# Shaping a minibinder against Dps

The target was Dps, the DNA starvation/stationary phase protection protein, from Myxococcia.

Target sequence: MNLRFPSHISLSEKNRSQLVDVLNAQLANALDLWSQLKQAHWNLRGRFFISRHELFDALAEHLQQHADDLAERASALGGYAQGTVRLAAHNSTLEEHDLGAVNGQAHVQSLVARYAAHSASLRIAIGTSQTMGDPASEDLLSGQLREVEKDMWFLESHLAD

The starting design was an 86-residue minibinder: HHHSSSDESERRDRRIERFLRRALPALKSILEDAQSGGGDDSDAVRARAFNALQQIREYIEEFASDPQTRRRLSRLVDELEAEFQQ

This is the structural model for those sequences.
């Protein structure tokens, strides 16, 4: 049982505990992806530098907000958010960024693959929240999925050339 | 080099398995409750749970690295689905 605090949210302790685990898994992925976007932002060289440099940073800000919202939902359900660097490394299901990438296309290709994995993991979390009767977590996760898919489209559009 | 890459894939597959072992019991619990409770809601709940199981199957096939791990995790999904089908 991973509940540490009381909660008056109208869900059973069993369901709240399982939702907290699902939310913490998505929190780890969000923090990991934030760091990969920043890694690309810091190490990008080459063509379209300014647009890609600024794009990666703007996308990282989206993941930062996603992480905060996931952590706070887990806390509201009575859980303990697991958001340190070490916890994210321990729990994230994402593959590491291509640490050999230099040019923007290499960075974008790596990030698109991580976005696809994060998107797929979010869909599982949405389905789990839905089956557990938690419309608030389902709505939160669905909103994040919409933004992740829009951001993935932005990244993919840099691969057209 | 090969050792390092293989080790990372194995660690990531363990993290995927850990994530799924949290999600699958949630779905099983819901299916158990729907089977016990009966009523009109139970068909809709079962349909949503089976849809979630299918999403998990697709996730395993695309993102788990080791073929033996993919087969093992997919069998867990298949067994759960079969347990609650009519």
């Amino acid at each position: 049982m991973n509940l540490r605090f009381p909660s008056h949210i109208s869900l059973s302790e069993k369901n709240r505990s399982q939702l907290v685990d699902v939310l913490n898994a998505q929190l780890a992925n969000a923090l990991d992806l934030w760091s990969q976007l920043k890694q690309a932002h810091w190490n990008l060289r080459g063509r379209f530098f300014i647009s890609r440099h600024e794009l990666f940073d703007a996308l990282a800000e989206h993941l930062q907000q996603h992480a905060d919202d996931l952590a706070e939902r887990a806390s509201a359900l009575g859980g303990y958010a697991q958001g340190t660097v070490r916890l994210a490394a321990h729990n994230s299901t994402l593959e590491e960024h291509d640490l050999g990438a230099v040019n923007g296309q290499a960075h974008v290709q790596s990030l698109v693959a991580r976005y696809a994995a994060h998107s797929a993991s979010l869909r599982i979390a949405i389905g789990t929240s839905q089956t557990m009767g938690d419309p608030a977590s389902e709505d939160l996760l669905s909103g994040q999925l919409r933004e992740v898919e829009k951001d993935m489209w932005f990244l993919e559009s840099h691969l057209a050339d | 080099h090969h050792h390092s890459s293989s080790d990372e894939s194995e660690r990531r597959d363990r993290r995927i398995e850990r994530f799924l072992r949290r999600a699958l019991p949630a779905l099983k619990s819901i299916l158990e409750d729907a089977q016990s409770g009966g009523g009109d809601d139970s068909d809709a709940v079962r349909a949503r749970a089976f849809n979630a199981l299918q999403q998990i199957r697709e996730y395993i096939e695309e993102f788990a690295s080791d073929p033996q791990t993919r087969r093992r995790l997919s069998r867990l999904v298949d067994e759960l689905e079969a347990e609650f089908q009519q």

The site was mostly helical. It included a largely nonpolar stretch of the target at A116, A117, A120 and I124, a loop from S92 to E95, and polar residues such as K14, Q18 and D21. Two binder helices lay against it.

All structures and binding outcomes here were computed, not measured. Each variant was made from the best design at that point, called the parent, and mutated positions always belong to the binder.

## 1. A to V at position 52

Modelling A to V at position 52 suggested better binding to the target. On helix 2, alanine had only grazed target G127, whereas valine packed against it. Glycine has no side chain, so the larger valine plausibly filled space left open above it. The mutation was kept.

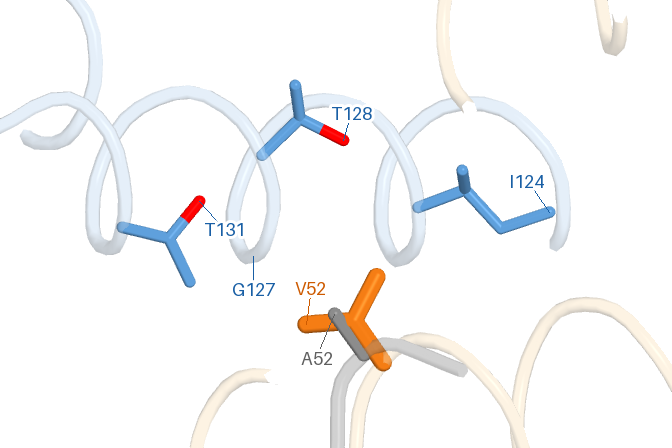
A to V at position 52, with the old side chain in gray, the new one in orange, and target I124, G127, T128 and T131 in blue. These views use one predicted model apiece and draw its polar contacts as dashes; only those that persist from model to model count as bonds in the text.

## 2. Q to L at position 55

Q to L at position 55 was predicted to favor complex formation. The helix 2 glutamine had scarcely reached target R123 and I124, while leucine rested on both. A nonpolar side chain probably suited the isoleucine and the hydrocarbon stem of the arginine. This variant became the parent.

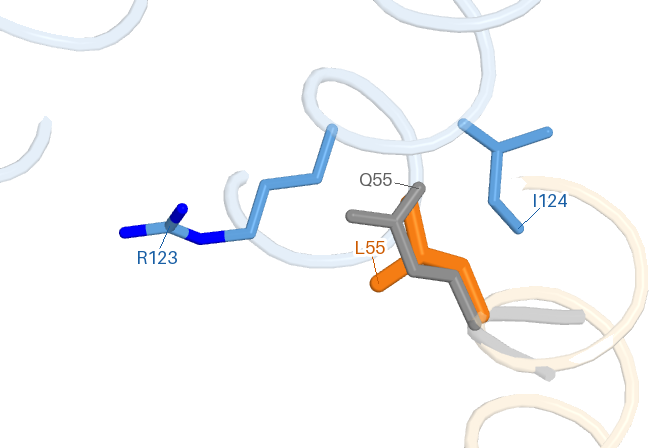
Q to L at position 55, beside target R123 and I124.

## 3. Positions 12, 18 and 48

Upon mutation of R to N at position 12, R to A at position 18 and R to Q at position 48, the complex was predicted to form about as readily. On helix 1, N12 gave up target L94 but hydrogen-bonded to the backbone of target T93, and A18 lost the arginine's hold on target H90. On helix 2, Q48 still met target Q130. The three arginines appeared dispensable, and the parent stayed.

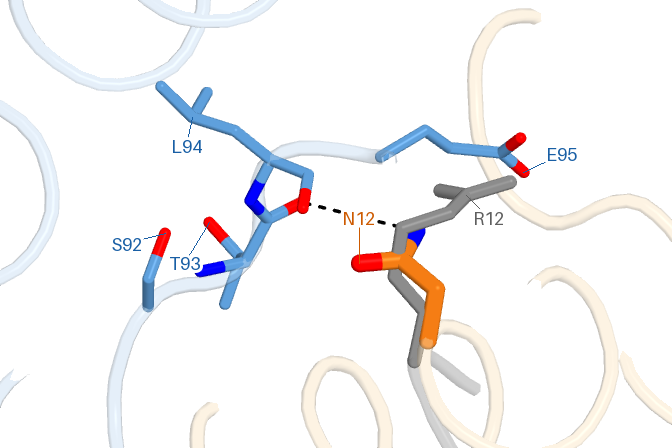
R to N at position 12, beside the target loop from S92 to E95.

## 4. F to I at position 19

Benchmarked against the parent, the variant with F to I at position 19 ranked far lower for predicted binding. From helix 1, the ring had spanned target A25, T93 and I124, but isoleucine reached only T93. Being hydrophobic was evidently not enough without the ring's reach. The mutation was discarded.

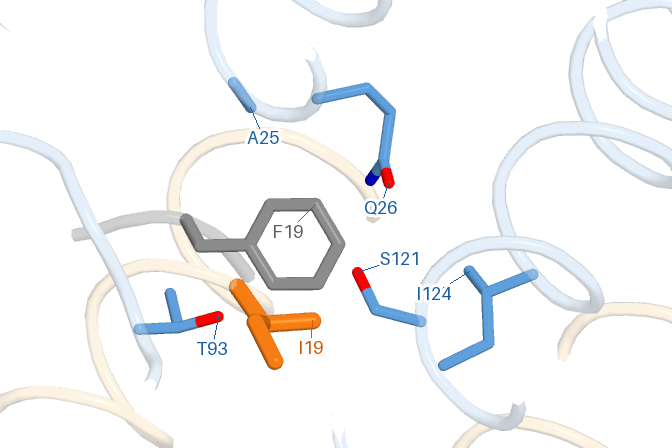
F to I at position 19, among target A25, T93, S121 and I124.

## 5. Positions 33 and 63

Modelling D to W at position 33 with F to V at position 63 suggested much poorer binding. On helix 1, aspartate had brushed target K14, and tryptophan found no lasting partner. On helix 2, phenylalanine had covered target A116, A117 and A120, whereas valine only skimmed A117. Uncovering those alanines may have been costly, but neither mutation was tested alone. Both were dropped.

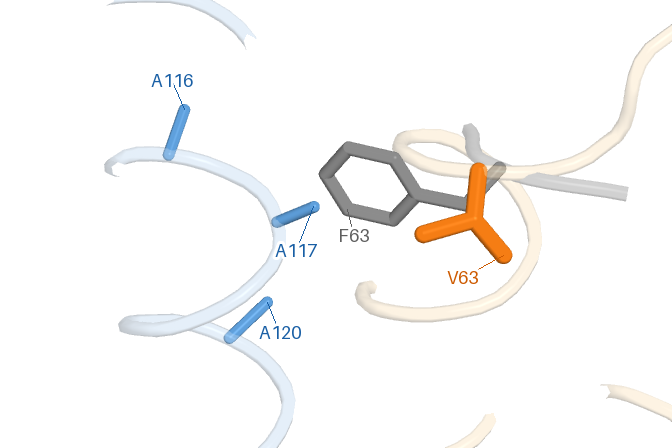
F to V at position 63, beside target A116, A117 and A120.

## 6. Positions 25 and 48

P to A at position 25 and R to Q at position 48 were together expected to favor complex formation. Binder position 25 remained at the fringe of target Q18, and position 48 loosened its contact with target Q130. Elsewhere, binder F19 gained packing with target S121, and binder L27 with target T131. Removing a proline may have let helix 1 settle, although the two effects could not be separated. Both mutations were carried forward.

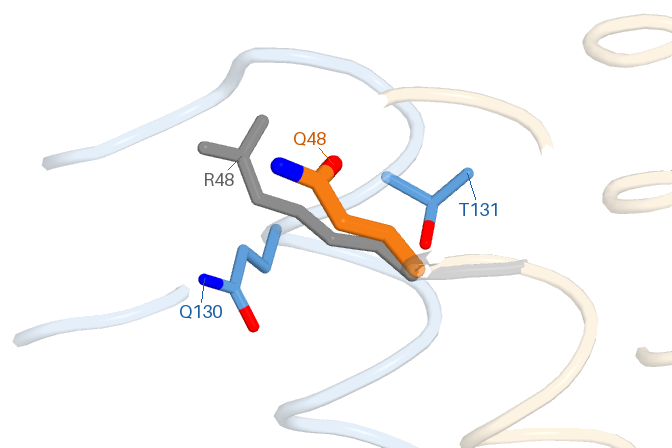
R to Q at position 48, near target Q130 and T131.

## 7. F to Y at position 63

Upon mutation of F to Y at position 63, the modelled complex formed about as readily. Tyrosine stayed against target A117 and A120, lost packing with A116, and hydrogen-bonded to the backbone of A116 and A117. Those bonds may only have repaid the cost of taking a hydroxyl out of water. The parent kept phenylalanine.

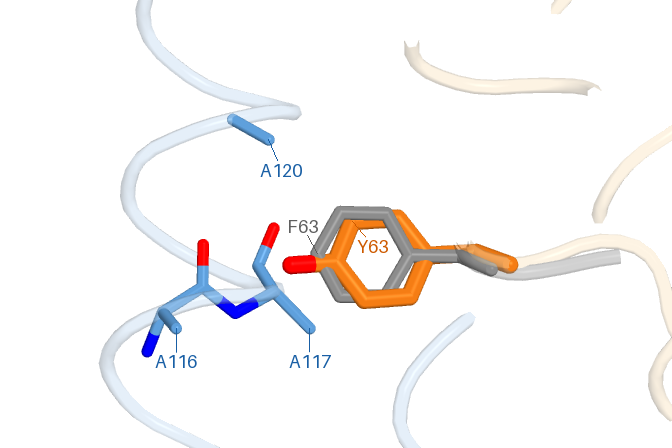
F to Y at position 63, with target A116, A117 and A120.

## 8. Positions 18 and 30

Against the parent, the variant with R to Y at position 18 and I to N at position 30 ranked about equally for predicted binding. Tyrosine lost the arginine's hydrogen bonds to target H90 and N91. Farther along helix 1, asparagine preserved the packing with target T131 and M132 and added a hydrogen bond to T131. Binder R22 also gained a salt bridge to target D21. Gains and losses may have balanced, and neither mutation was kept.

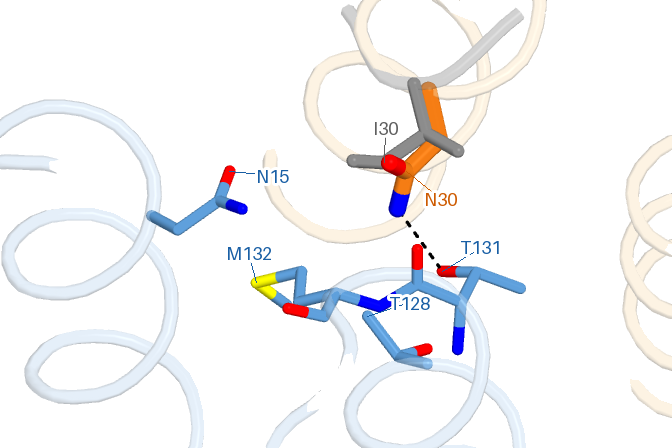
I to N at position 30, near target N15, T128, T131 and M132.

## 9. S to N at position 29

Modelling S to N at position 29 suggested essentially unchanged binding. The helix 1 serine had hydrogen-bonded to target K14, while asparagine merely lay against it. That bond probably contributed little, as is common where water can substitute. Serine was retained.

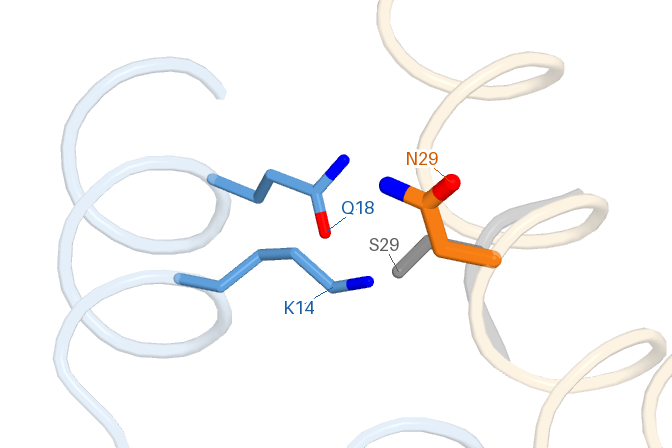
S to N at position 29, beside target K14 and Q18.

## 10. A to N at position 23

A to N at position 23 was predicted to leave complex formation largely unaffected. The helix 1 alanine had made only glancing contact with target I124 and T128. Asparagine packed against the former and hydrogen-bonded to the latter, perhaps just offsetting the cost of burying its amide. The parent was unchanged.

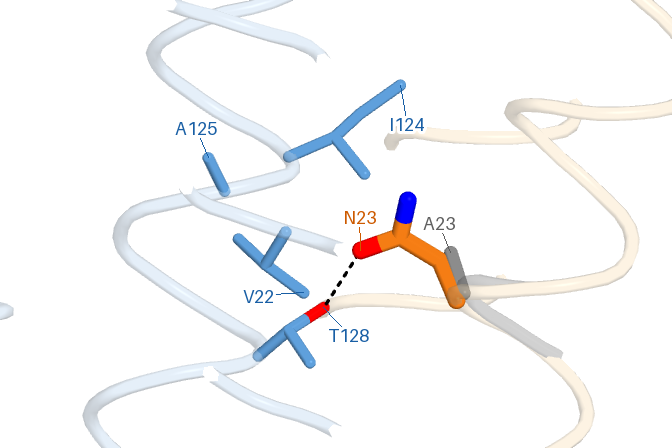
A to N at position 23, among target V22, I124, A125 and T128.

## 11. Positions 26 and 63

With A to K at position 26 and F to V at position 63, the complex was expected to form about as readily. On helix 1, lysine kept contact with target Q18 and M132, reached V22 and formed a salt bridge with D21. Valine retained only A117 of the three target alanines. Either the lysine compensated for the missing ring, or valine cost little and tryptophan had been the larger problem in variant 5. Neither mutation was adopted.

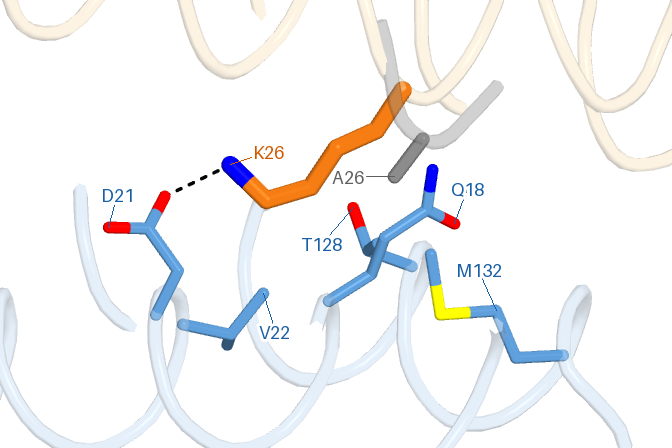
A to K at position 26, among target Q18, D21, V22 and M132.

## 12. Positions 18, 48 and 63

Compared with the parent, the variant with R to A at position 18, Q to K at position 48 and F to Y at position 63 ranked about level for computed binding. Alanine let go of target H90 and N91, lysine leaned on target Q130, and tyrosine again bonded to the backbone of target A116 and A117. These polar contacts seemed to matter little overall, and the parent stood.

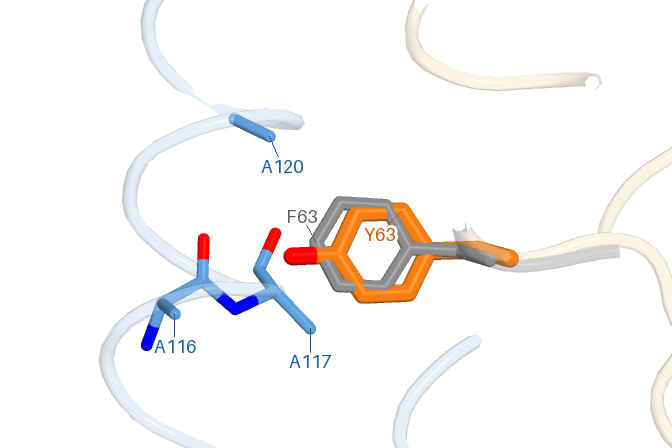
F to Y at position 63, near target A116, A117 and A120.

## 13. Positions 18, 19 and 29

Modelling R to L at position 18, F to Y at position 19 and S to E at position 29 suggested poorer binding. Leucine made no stable contact, while glutamate formed a salt bridge with target K14 and a hydrogen bond with target Q18. Tyrosine bonded to target Q26 and S121 but came away from I124. Since losing binder R18 had been tolerated before, the lost ring packing was a plausible but unproven cause. The variant was set aside.

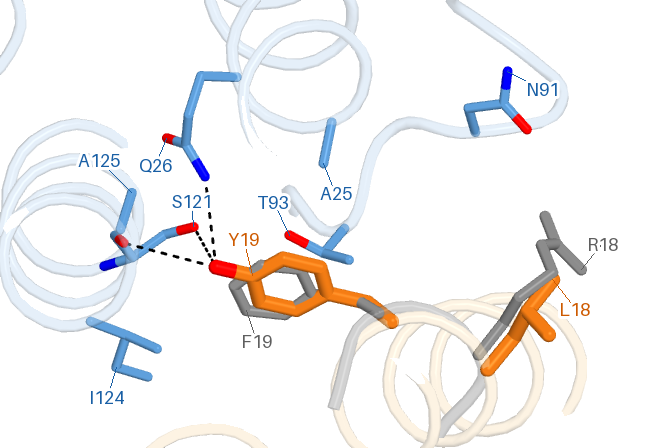
F to Y at position 19 and R to L at position 18, with target A25, Q26, N91, T93, S121 and I124.

## 14. Positions 12, 27 and 59

R to Q at position 12, L to T at position 27 and Y to Q at position 59 were together predicted to strongly disfavor complex formation. On helix 1, Q12 lost target T93 and T27 lost target T131. On helix 2, tyrosine had hydrogen-bonded to target T93 and covered A120, S121 and I124, of which glutamine kept only I124. The missing ring may have mattered most, but its effect was not isolated. All three were discarded.

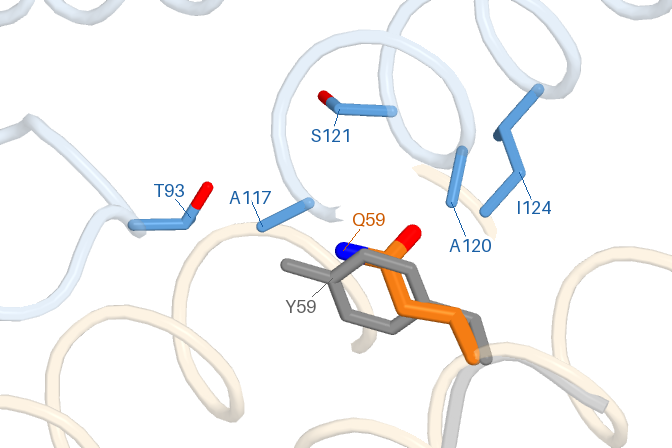
Y to Q at position 59, among target T93, A120, S121 and I124.

## 15. R to V at position 15

Upon mutation of R to V at position 15, the modelled complex formed about as readily. The helix 1 arginine had lain along target H90 and N91 and bonded to the backbone of S92. Valine instead packed against target N91, S92 and T93, while binder R11 gained a bond to the backbone of target A89. The exchange appeared even, and arginine stayed.

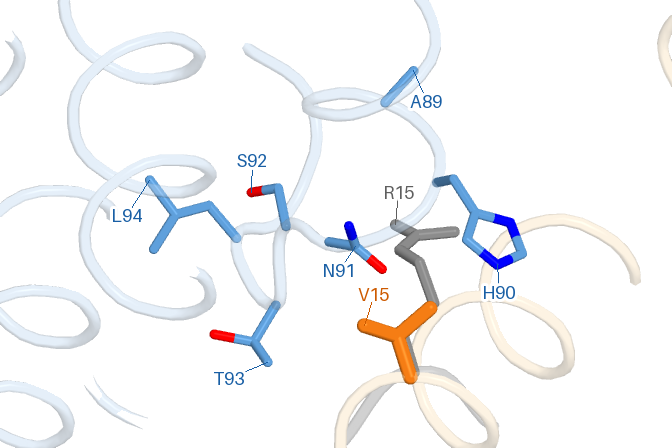
R to V at position 15, beside target residues A89 to L94.

## 16. Positions 19, 20 and 56

Benchmarked against the parent, the variant with F to Y at position 19, L to W at position 20 and I to F at position 56 ranked far lower for predicted binding. Tyrosine lost the contacts with target S121 and I124. Tryptophan on helix 1 pressed on target I124, which leucine had hardly reached, and phenylalanine on helix 2 met it as isoleucine had. Three enlarged side chains may have crowded one another there. None was kept.

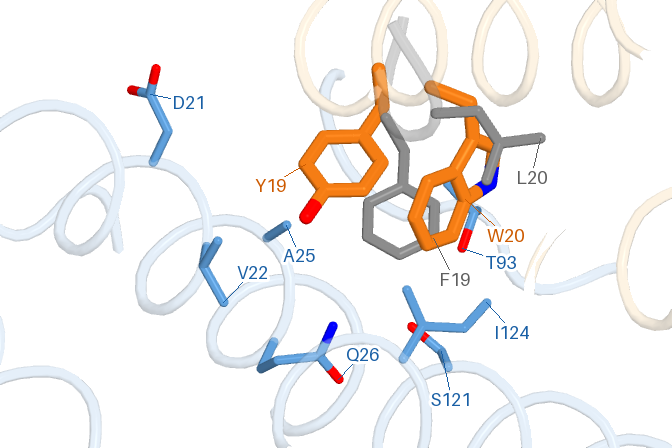
F to Y at position 19 and L to W at position 20, with target A25, T93, S121 and I124.

## 17. Positions 23, 30 and 56

Modelling A to N at position 23, I to A at position 30 and I to M at position 56 suggested better binding. Asparagine packed against target I124 and T128 and hydrogen-bonded to T128. Alanine kept target T131 but released M132. Methionine remained on target I124, which binder V52 now also reached, while binder F19 lost target A25. Asparagine alone had been neutral, so the gain apparently needed at least one companion, perhaps flexible methionine allowing closer packing. All three were kept.

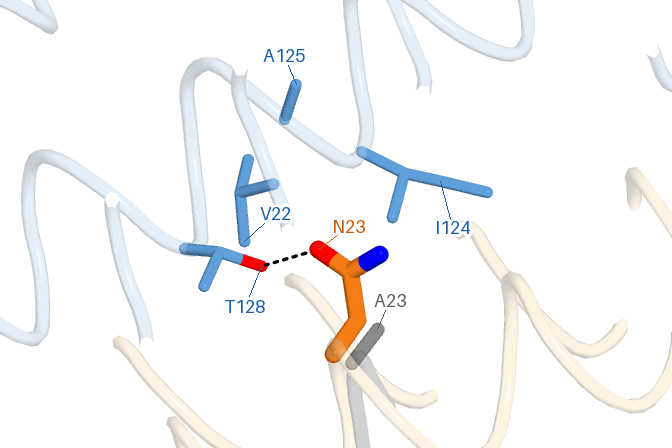
A to N at position 23, with target V22, I124, A125 and T128.

## What the predictions favored

Variant 17 was the best design overall, with a confidently modelled interface and far better predicted binding than the start. Its new residues were N23, A25, A30, Q48, V52, L55 and M56.

Final sequence: HHHSSSDESERRDRRIERFLRRNLAALKSALEDAQSGGGDDSDAVRAQAFNVLQLMREYIEEFASDPQTRRRLSRLVDELEAEFQQ

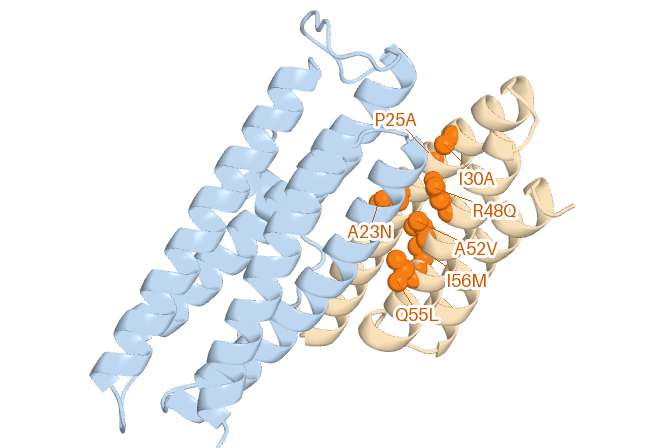
The final complex, with the target in pale blue, the binder in pale orange, and side chains that differ from the start as orange spheres.

The predictions favored a closely fitted, mostly nonpolar interface around target I124. Binder F19 and Y59 appeared to carry it, each linking that residue to target T93. Valine at binder position 52 and leucine at 55 each helped on their own. Binder A25 with Q48, and N23 with A30 and M56, were favored as groups. Either phenylalanine or tyrosine suited position 63, over the target's alanine patch.

Binder positions 12, 15, 18 and 29 tolerated some substitution, and extra hydrogen bonds alone brought no clear predicted gain. The predictions argued against replacing F19, against crowding large rings around target I124, and against the combinations that removed Y59 with L27 and R12, or F63 with D33.